# Reshaping a minibinder's interface with thioredoxin

Our target is bacterial thioredoxin: MGANVVEINDTNFQAEVISSDQPVLVDFWAPWCGPCRKIAPMIDELASENVGKAKVGKVNVDDSQSSAMQYGIEAIPTLIIFHKGQPVQRFQGIPNKARVQEALDAAKA

We start from this 90-residue minibinder: SEVKRMARRAIEAFKRKIERGDTTDEEFEELARDVREVLKRAKSVLEGLLALWYIMIMLMQQLMERGRDEEVEKLRRVKRRVRREFLRSQ

A model of the two together, with the target as the first chain:
Amino acid sequence: MGANVVEINDTNFQAEVISSDQPVLVDFWAPWCGPCRKIAPMIDELASENVGKAKVGKVNVDDSQSSAMQYGIEAIPTLIIFHKGQPVQRFQGIPNKARVQEALDAAKA
Amino acid sequence: SEVKRMARRAIEAFKRKIERGDTTDEEFEELARDVREVLKRAKSVLEGLLALWYIMIMLMQQLMERGRDEEVEKLRRVKRRVRREFLRSQ
């Protein structure tokens, strides 16, 4: 997990995601998920490139099943962008980095 | 808990079928029966839905990683059917 990526779980989801005054990109993942490991460098890049503009965090679905179920996670990786506490965009599977960045940029408005 | 242990057994049993290659319609029906047994032990609606969710995401991931899209859809149908039955029984 990169230095700019926030560890998010069921106990801090409200504070880190819902109550954030910045857009939040949440990567729902698990250690047993090969494709999740494949996108980890991209998540680290997005986090470092958006410091001060958006929060990037990861939720391990093994440890935070309630959050994953609440937001309808059926497969991982799944990325959800939250803005003002609401999910505004979702990517299931291996996403295109440029499209994720475009969605983060759009959420700032 | 008993529900978690039974869920893991159901996951491992079906995962072995996935690993052998092609998973048959009868094996999907066997999975449905196994999952129903797990849900019978749930002490609450929430415990049952979490157990169902956990079983399904673990198995979905195995199929998706192997590019087995038709079987992913079969698994989604099993999930929807078992979830509906479970909720109606509450």
């Amino acid at each position: 997990m990169g230095a700019n990526v926030v560890e998010i779980n069921d106990t801090n989801f409200q504070a880190e995601v819902i109550s954030s005054d910045q857009p939040v990109l949440v990567d729902f993942w698990a250690p047993w998920c090969g494709p999740c490991r494949k996108i980890a460098p991209m998540i680290d890049e997005l986090a470092s490139e958006n410091v001060g503009k958006a929060k990037v965090g990861k939720v391990n679905v093994d440890d935070s099943q309630s959050s994953a179920m609440q937001y309808g996670i059926e497969a991982i990786p799944t990325l959800i962008i939250f803005h003002k506490g609401q999910p505004v965009q979702r990517f299931q599977g291996i996403p295109n980095k440029a499209r994720v960045q475009e969605a983060l940029d759009a959420a700032k408005a | 808990s008993e529900v978690k242990r039974m869920a893991r057994r159901a996951i491992e049993a079906f995962k072995r079928k996935i690993e052998r290659g092609d998973t048959t319609d009868e094996e999907f029906e066997e999975l449905a029966r196994d999952v129903r047994e797990v849900l019978k032990r749930a002490k609450s609606v929430l415990e049952g839905l979490l157990a169902l969710w956990y079983i399904m995401i673990m198995l979905m991931q195995q199929l998706m990683e192997r590019g087995r899209d038709e079987e992913v859809e079969k698994l989604r149908r099993v999930k929807r059917r078992v979830r509906r039955e479970f909720l109606r029984s509450q």

The site on thioredoxin combines loop residues, including Trp32, Val61, Asp62 and the stretch from Ile73 to Ile76, with helical residues such as Pro35, Gln65, Ala68 and Met69. The binder faces it with helix 3, where every swap sits unless I say otherwise.

All structures and changes in binding here are computed, not measured. We build each mutant on the best design so far, our working design, and compare the two.

## Leu46Val/Gln61Phe

Binder Leu46 only grazes target Met69, while Gln61 rests against target Trp32 and Ile76 and hydrogen-bonds to the Ile76 backbone. It would seem that this pair leaves predicted affinity lower. The model cannot place the mutant reliably. Phenylalanine's side chain cannot make that hydrogen bond, which may matter, but either swap could be responsible.

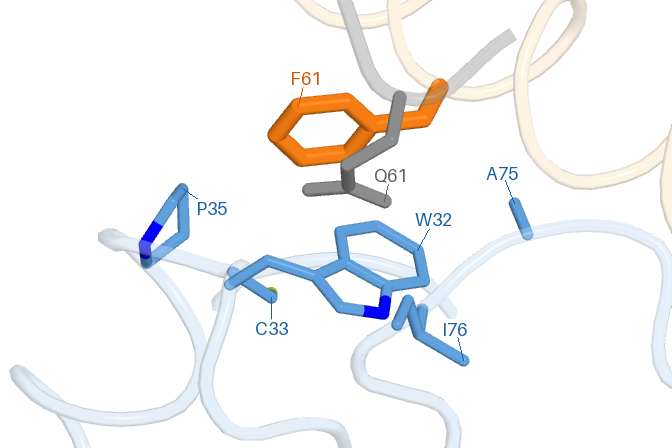
Gln61Phe near target Trp32 and Ile76, with the old side chain in gray, the new one in orange and target residues in blue. These views use one predicted model apiece and draw its polar contacts as dashes; the text follows the consensus of the predictions, so the two can differ.

## Ile57Leu

Binder Ile57 lies against target Glu74 and Ala75. For leucine, the model reports improved binding, and this becomes our working design. Leu57 keeps those neighbors and reaches target Trp32, so moving the side chain's branch outward probably improves the fit. Elsewhere, binder Tyr54 gains a hydrogen bond to target Asp62 and contact with Gln65, while binder Trp53 leaves target Val61.

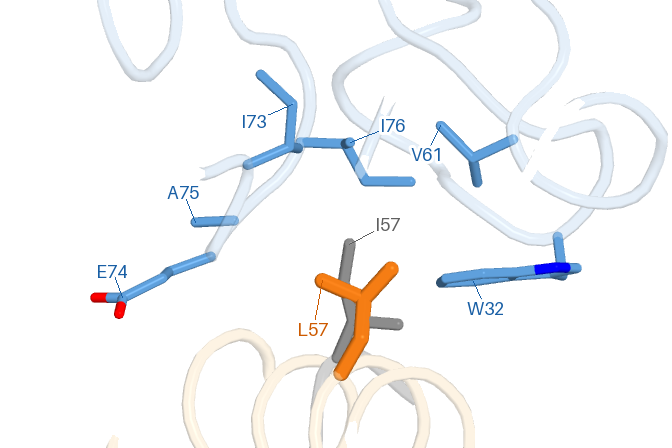
Ile57Leu among target Trp32, Glu74 and Ala75.

## Trp53Glu/Tyr54Ser

Binder Trp53 covers target Gln65, Ala68 and Met69 and hydrogen-bonds to the Ile73 backbone, while Tyr54 engages target Asp62 and Gln65. Against the working design, predicted affinity is far lower. No trustworthy pose emerges. Removing both aromatic rings plausibly costs much of the packing, though we cannot divide the blame.

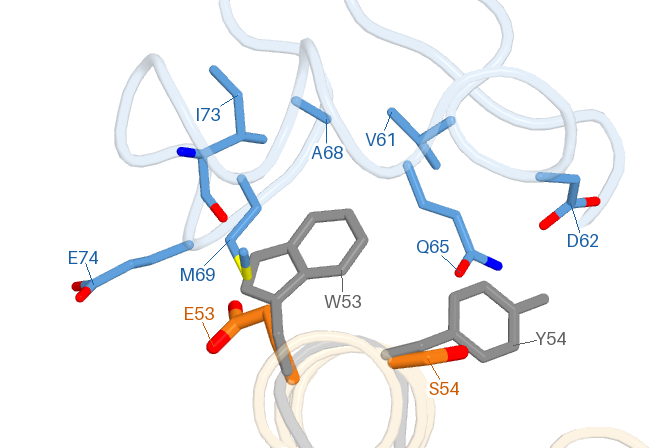
Trp53Glu/Tyr54Ser laid onto the earlier design's pose, beside target Asp62, Gln65, Met69 and Ile73.

## Leu49Met/Lys79His

Binder Leu49 leans on target Met69, and Lys79, in helix 4, brushes target Glu74. With these swaps present, modelled binding appears greatly diminished. Met49 still meets target Met69, His79 has no lasting partner, and binder Leu57 loses target Trp32. These modest shifts do not readily explain so large a drop.

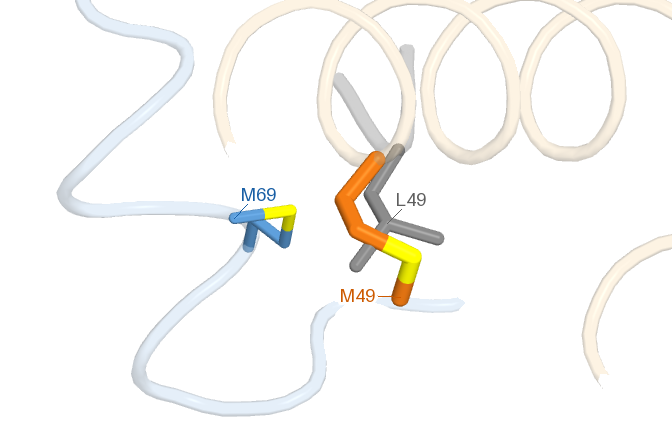
Leu49Met beside target Met69.

## Leu50Asp

Binder Leu50 sits against target Gln65 and Met69. Given aspartate, the model expects much weaker binding. Asp50 hardly reaches either residue, and a short, charged side chain probably makes a poor cover for methionine. Binder Trp53 regains target Val61, and binder Arg76 forms a salt bridge with target Glu74, but these do not compensate.

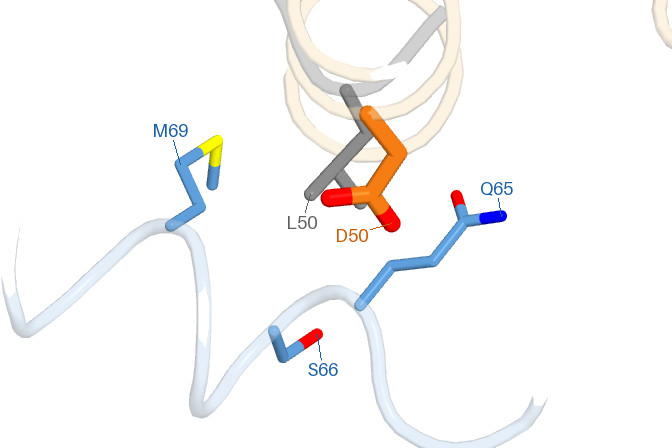
Leu50Asp facing target Gln65, Ser66 and Met69.

## Tyr54Arg/Gln61Ile

Binder Tyr54 hydrogen-bonds to target Asp62, and Gln61 to the backbone of target Ile76. It would seem that replacing both leaves predicted affinity far lower. The pose is too uncertain to read contacts from. Isoleucine has no polar group to offer the target backbone, but the arginine may contribute too.

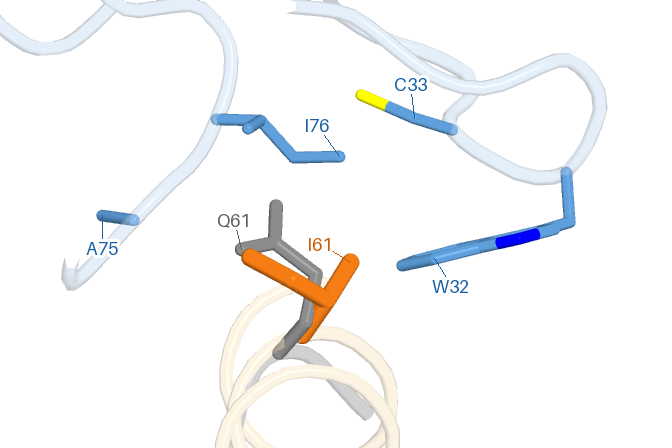
Gln61Ile near target Trp32, Ala75 and Ile76.

## Gln61Tyr

Now binder Gln61, the partner of target Trp32 and Ile76, changes alone. The model reports essentially unaltered binding, so we keep glutamine. Tyr61 contacts target Trp32 and Cys33 and hydrogen-bonds to the Gly34 backbone, while binder Tyr54 slips off target Gln65. One backbone bond may simply stand in for another.

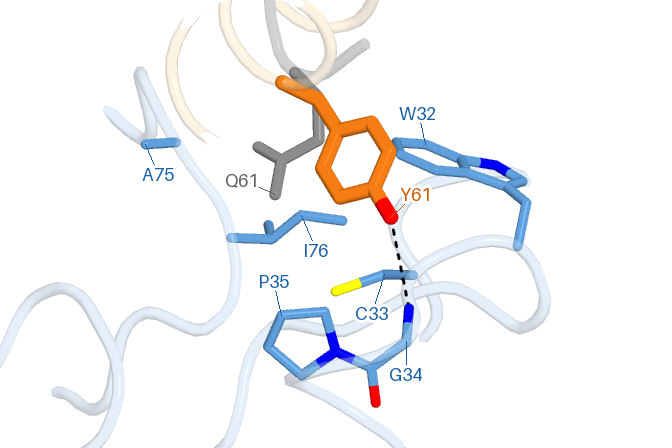
Gln61Tyr alongside target Trp32, Cys33, Gly34 and Ile76.

## Lys79Val

Over in helix 4, binder Lys79 makes only glancing contact with target Glu74. The valine mutant ranks below the working design in predicted affinity. Val79 has no stable contact. Binder Met56 and Arg76 pick up target Glu74 as Leu57 loses it, and binder Tyr54 loses its hydrogen bond to target Asp62 and its contact with Gln65. The lysine may help indirectly, through its charge or by influencing how the helices sit.

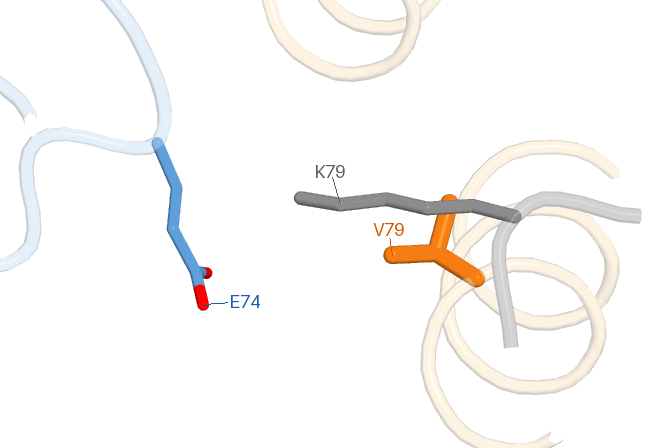
Lys79Val and target Glu74.

## Gln61Thr

We return to binder Gln61, lying against target Trp32 and bonded to the Ile76 backbone. In the presence of threonine, computed binding appears greatly enhanced, and we carry this swap forward. Thr61 preserves those interactions and adds target Ala75. Binder Leu57 gains target Val61 and Ile73, and binder Met60 gains target Glu74, although Tyr54 gives up target Gln65. A shorter polar side chain probably lets the helix settle closer while keeping the backbone bond.

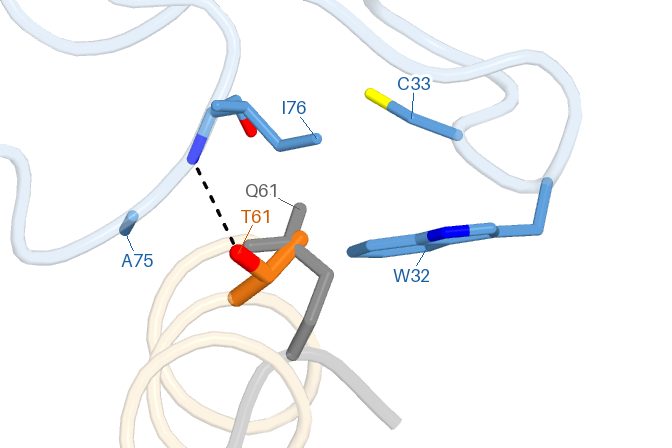
Gln61Thr beside target Trp32, Ala75 and Ile76.

## Trp53Gln

Binder Trp53 spans target Gln65, Ala68 and Met69 and bonds to the Ile73 backbone. Given glutamine, the model expects sharply diminished binding. Gln53 keeps the hydrogen bond and target Met69 but loses the rest, and binder Leu57 shifts from target Glu74 and Ala75 to Ile76. Since the bond survives, the ring's broad surface is likely what we are missing.

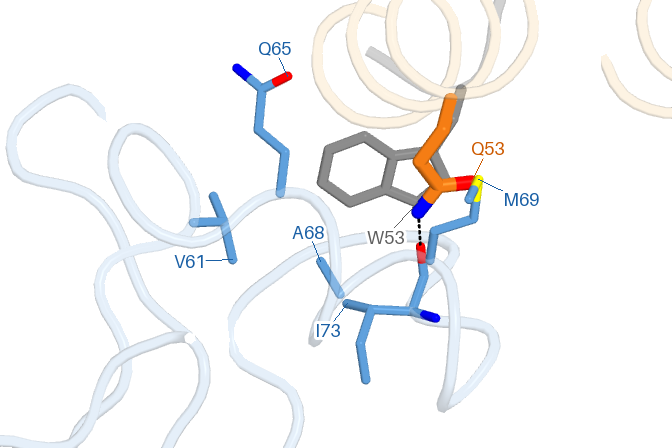
Trp53Gln facing target Gln65, Ala68, Met69 and Ile73.

## Leu57Gln

Binder Leu57 now nestles among target Trp32, Val61, Ile73, Glu74 and Ala75. It would seem that glutamine leaves predicted affinity much lower. The model settles on no reliable arrangement. Burying a polar amide in these largely hydrophobic surroundings is presumably costly.

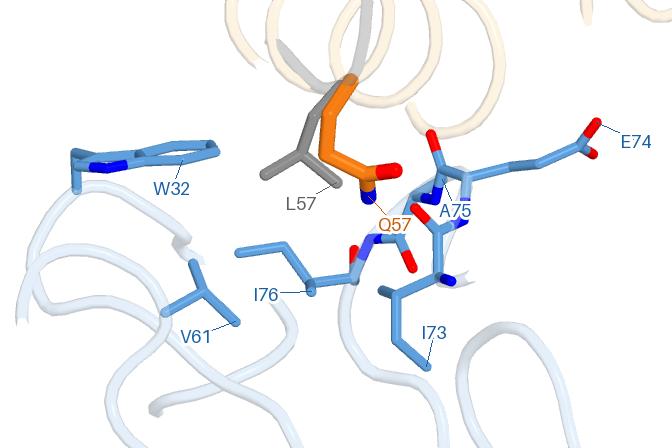
Leu57Gln laid onto the earlier design's pose, among target Trp32, Val61 and Ile73.

## Met56Ser/Met58Val

Binder Met56 skims target Glu74, and Met58 rests on target Trp32. For this pair, the model reports improved binding, so both swaps join the working design. Ser56 and Val58 make the same contacts as their predecessors, leaving the gain unexplained. Shorter side chains may lose less freedom on binding, but we cannot credit either swap alone.

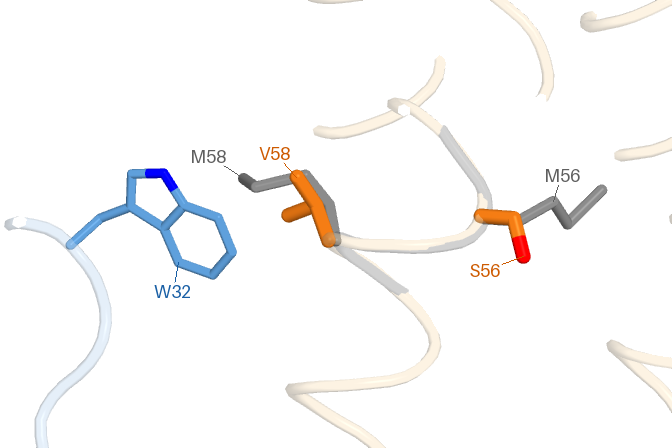
Met56Ser/Met58Val shown with target Trp32.

## Tyr54Arg/Met60Val

Binder Tyr54 hydrogen-bonds to target Asp62, while Met60 lies across target Glu74 and Ala75. Relative to the working design, predicted affinity is lower. Arg54 forms a salt bridge with target Asp62, but Val60 scarcely reaches methionine's former partners, and binder Leu49, Leu50 and Met64 each lose some contact. The lost packing may outweigh the new charge pair.

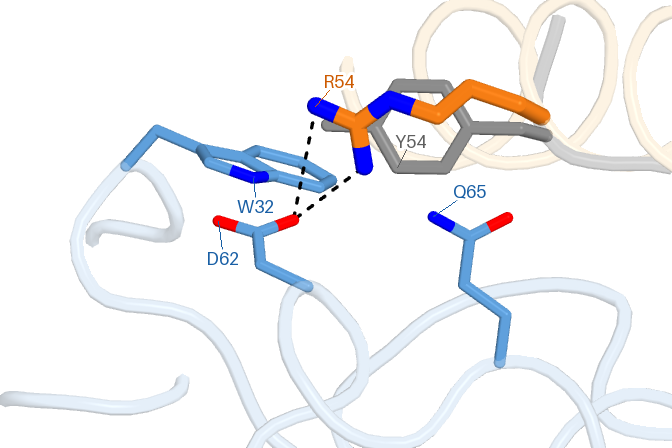
Tyr54Arg near target Trp32, Asp62 and Gln65.

## Glu65Asn

Binder Glu65 sits against target Pro35. With asparagine there, modelled binding appears about the same, and the working design stands. Asn65 only brushes target Pro35 and Ile76. Binder Tyr54 adds packing against target Asp62, while binder Met64 and Arg76 lose some of theirs. The glutamate's charge seems dispensable.

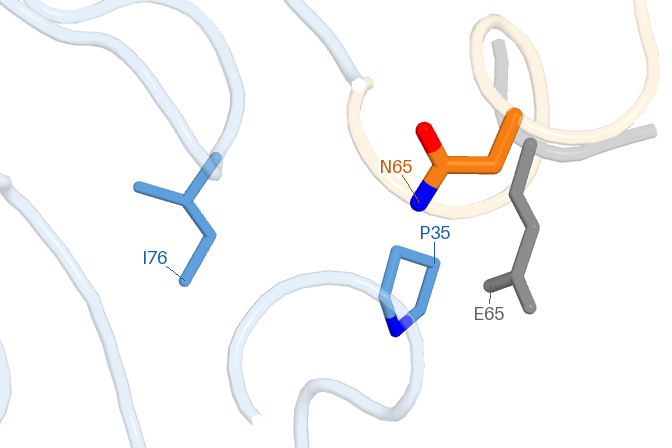
Glu65Asn beside target Pro35 and Ile76.

## Met64Val

Binder Met64 contacts target Ala75 and, on a strand, Gln92. Given valine, the model expects roughly unaltered binding, so methionine stays. Val64 just grazes both, binder Met60 loses target Ala75, and Tyr54 adds packing against target Asp62. Long reach at this position probably contributes little.

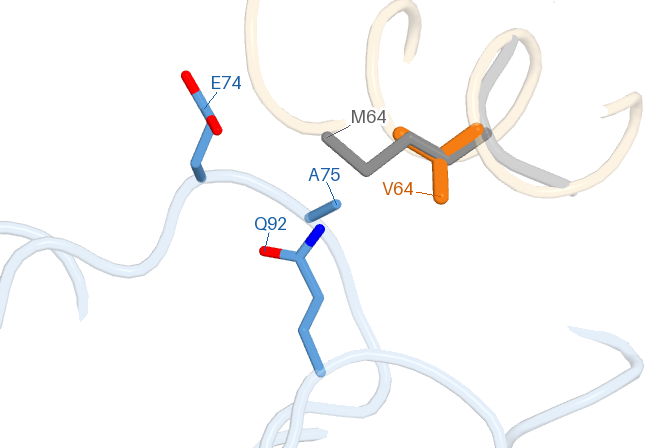
Met64Val near target Glu74, Ala75 and Gln92.

## Glu65Phe

Here binder Glu65, the neighbor of target Pro35, becomes aromatic. It would seem that this leaves predicted affinity about where it was, and we keep glutamate. Phe65 retains target Pro35 and extends to Pro77, Gly93 and Ile94. Extra contact at this end of the site apparently buys little.

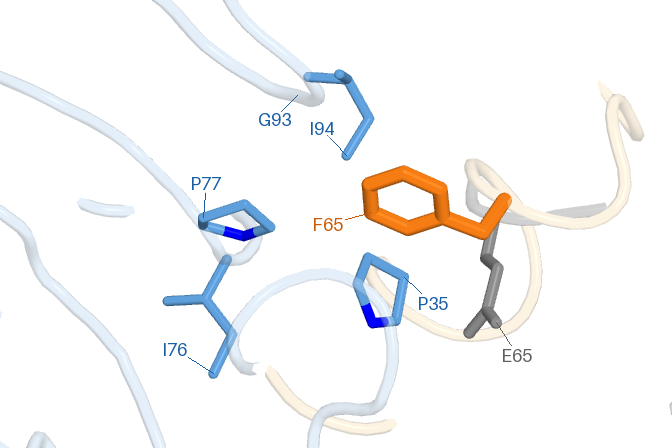
Glu65Phe among target Pro35, Pro77, Gly93 and Ile94.

## Met56Ser/Ile57Leu/Met58Val/Gln61Thr

Our best design carries these swaps, has a confidently modelled interface, and is predicted to bind far better than the start.

Here is its sequence: SEVKRMARRAIEAFKRKIERGDTTDEEFEELARDVREVLKRAKSVLEGLLALWYISLVLMTQLMERGRDEEVEKLRRVKRRVRREFLRSQ

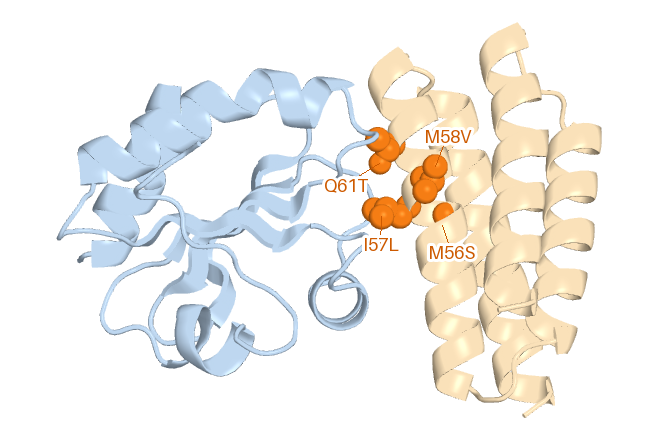
The whole final complex, with the target pale blue, the binder pale orange and side chains that differ from the start as orange spheres.

## What thioredoxin asks of a binder

The predictions favor a helix with a hydrophobic face and well-placed bonds to the target's backbone. Binder positions 50 and 53 want leucine and a broad tryptophan ring over target Gln65 and Met69. Position 57 prefers leucine against the target's Ile73 to Ala75 stretch, and position 61 prefers small, polar threonine, bonded to the backbone of target Ile76.

Around that core, the model favors binder Ser56 with Val58, keeping Tyr54 and Met60 as a pair, and retaining Lys79 despite its faint contact. Binder positions 64 and 65 tolerate the swaps we tried. Above all, the predictions argue against trading the hydrophobic side chains at binder positions 50, 53 and 57 for polar or charged ones, even when a hydrogen bond survives or a salt bridge appears elsewhere.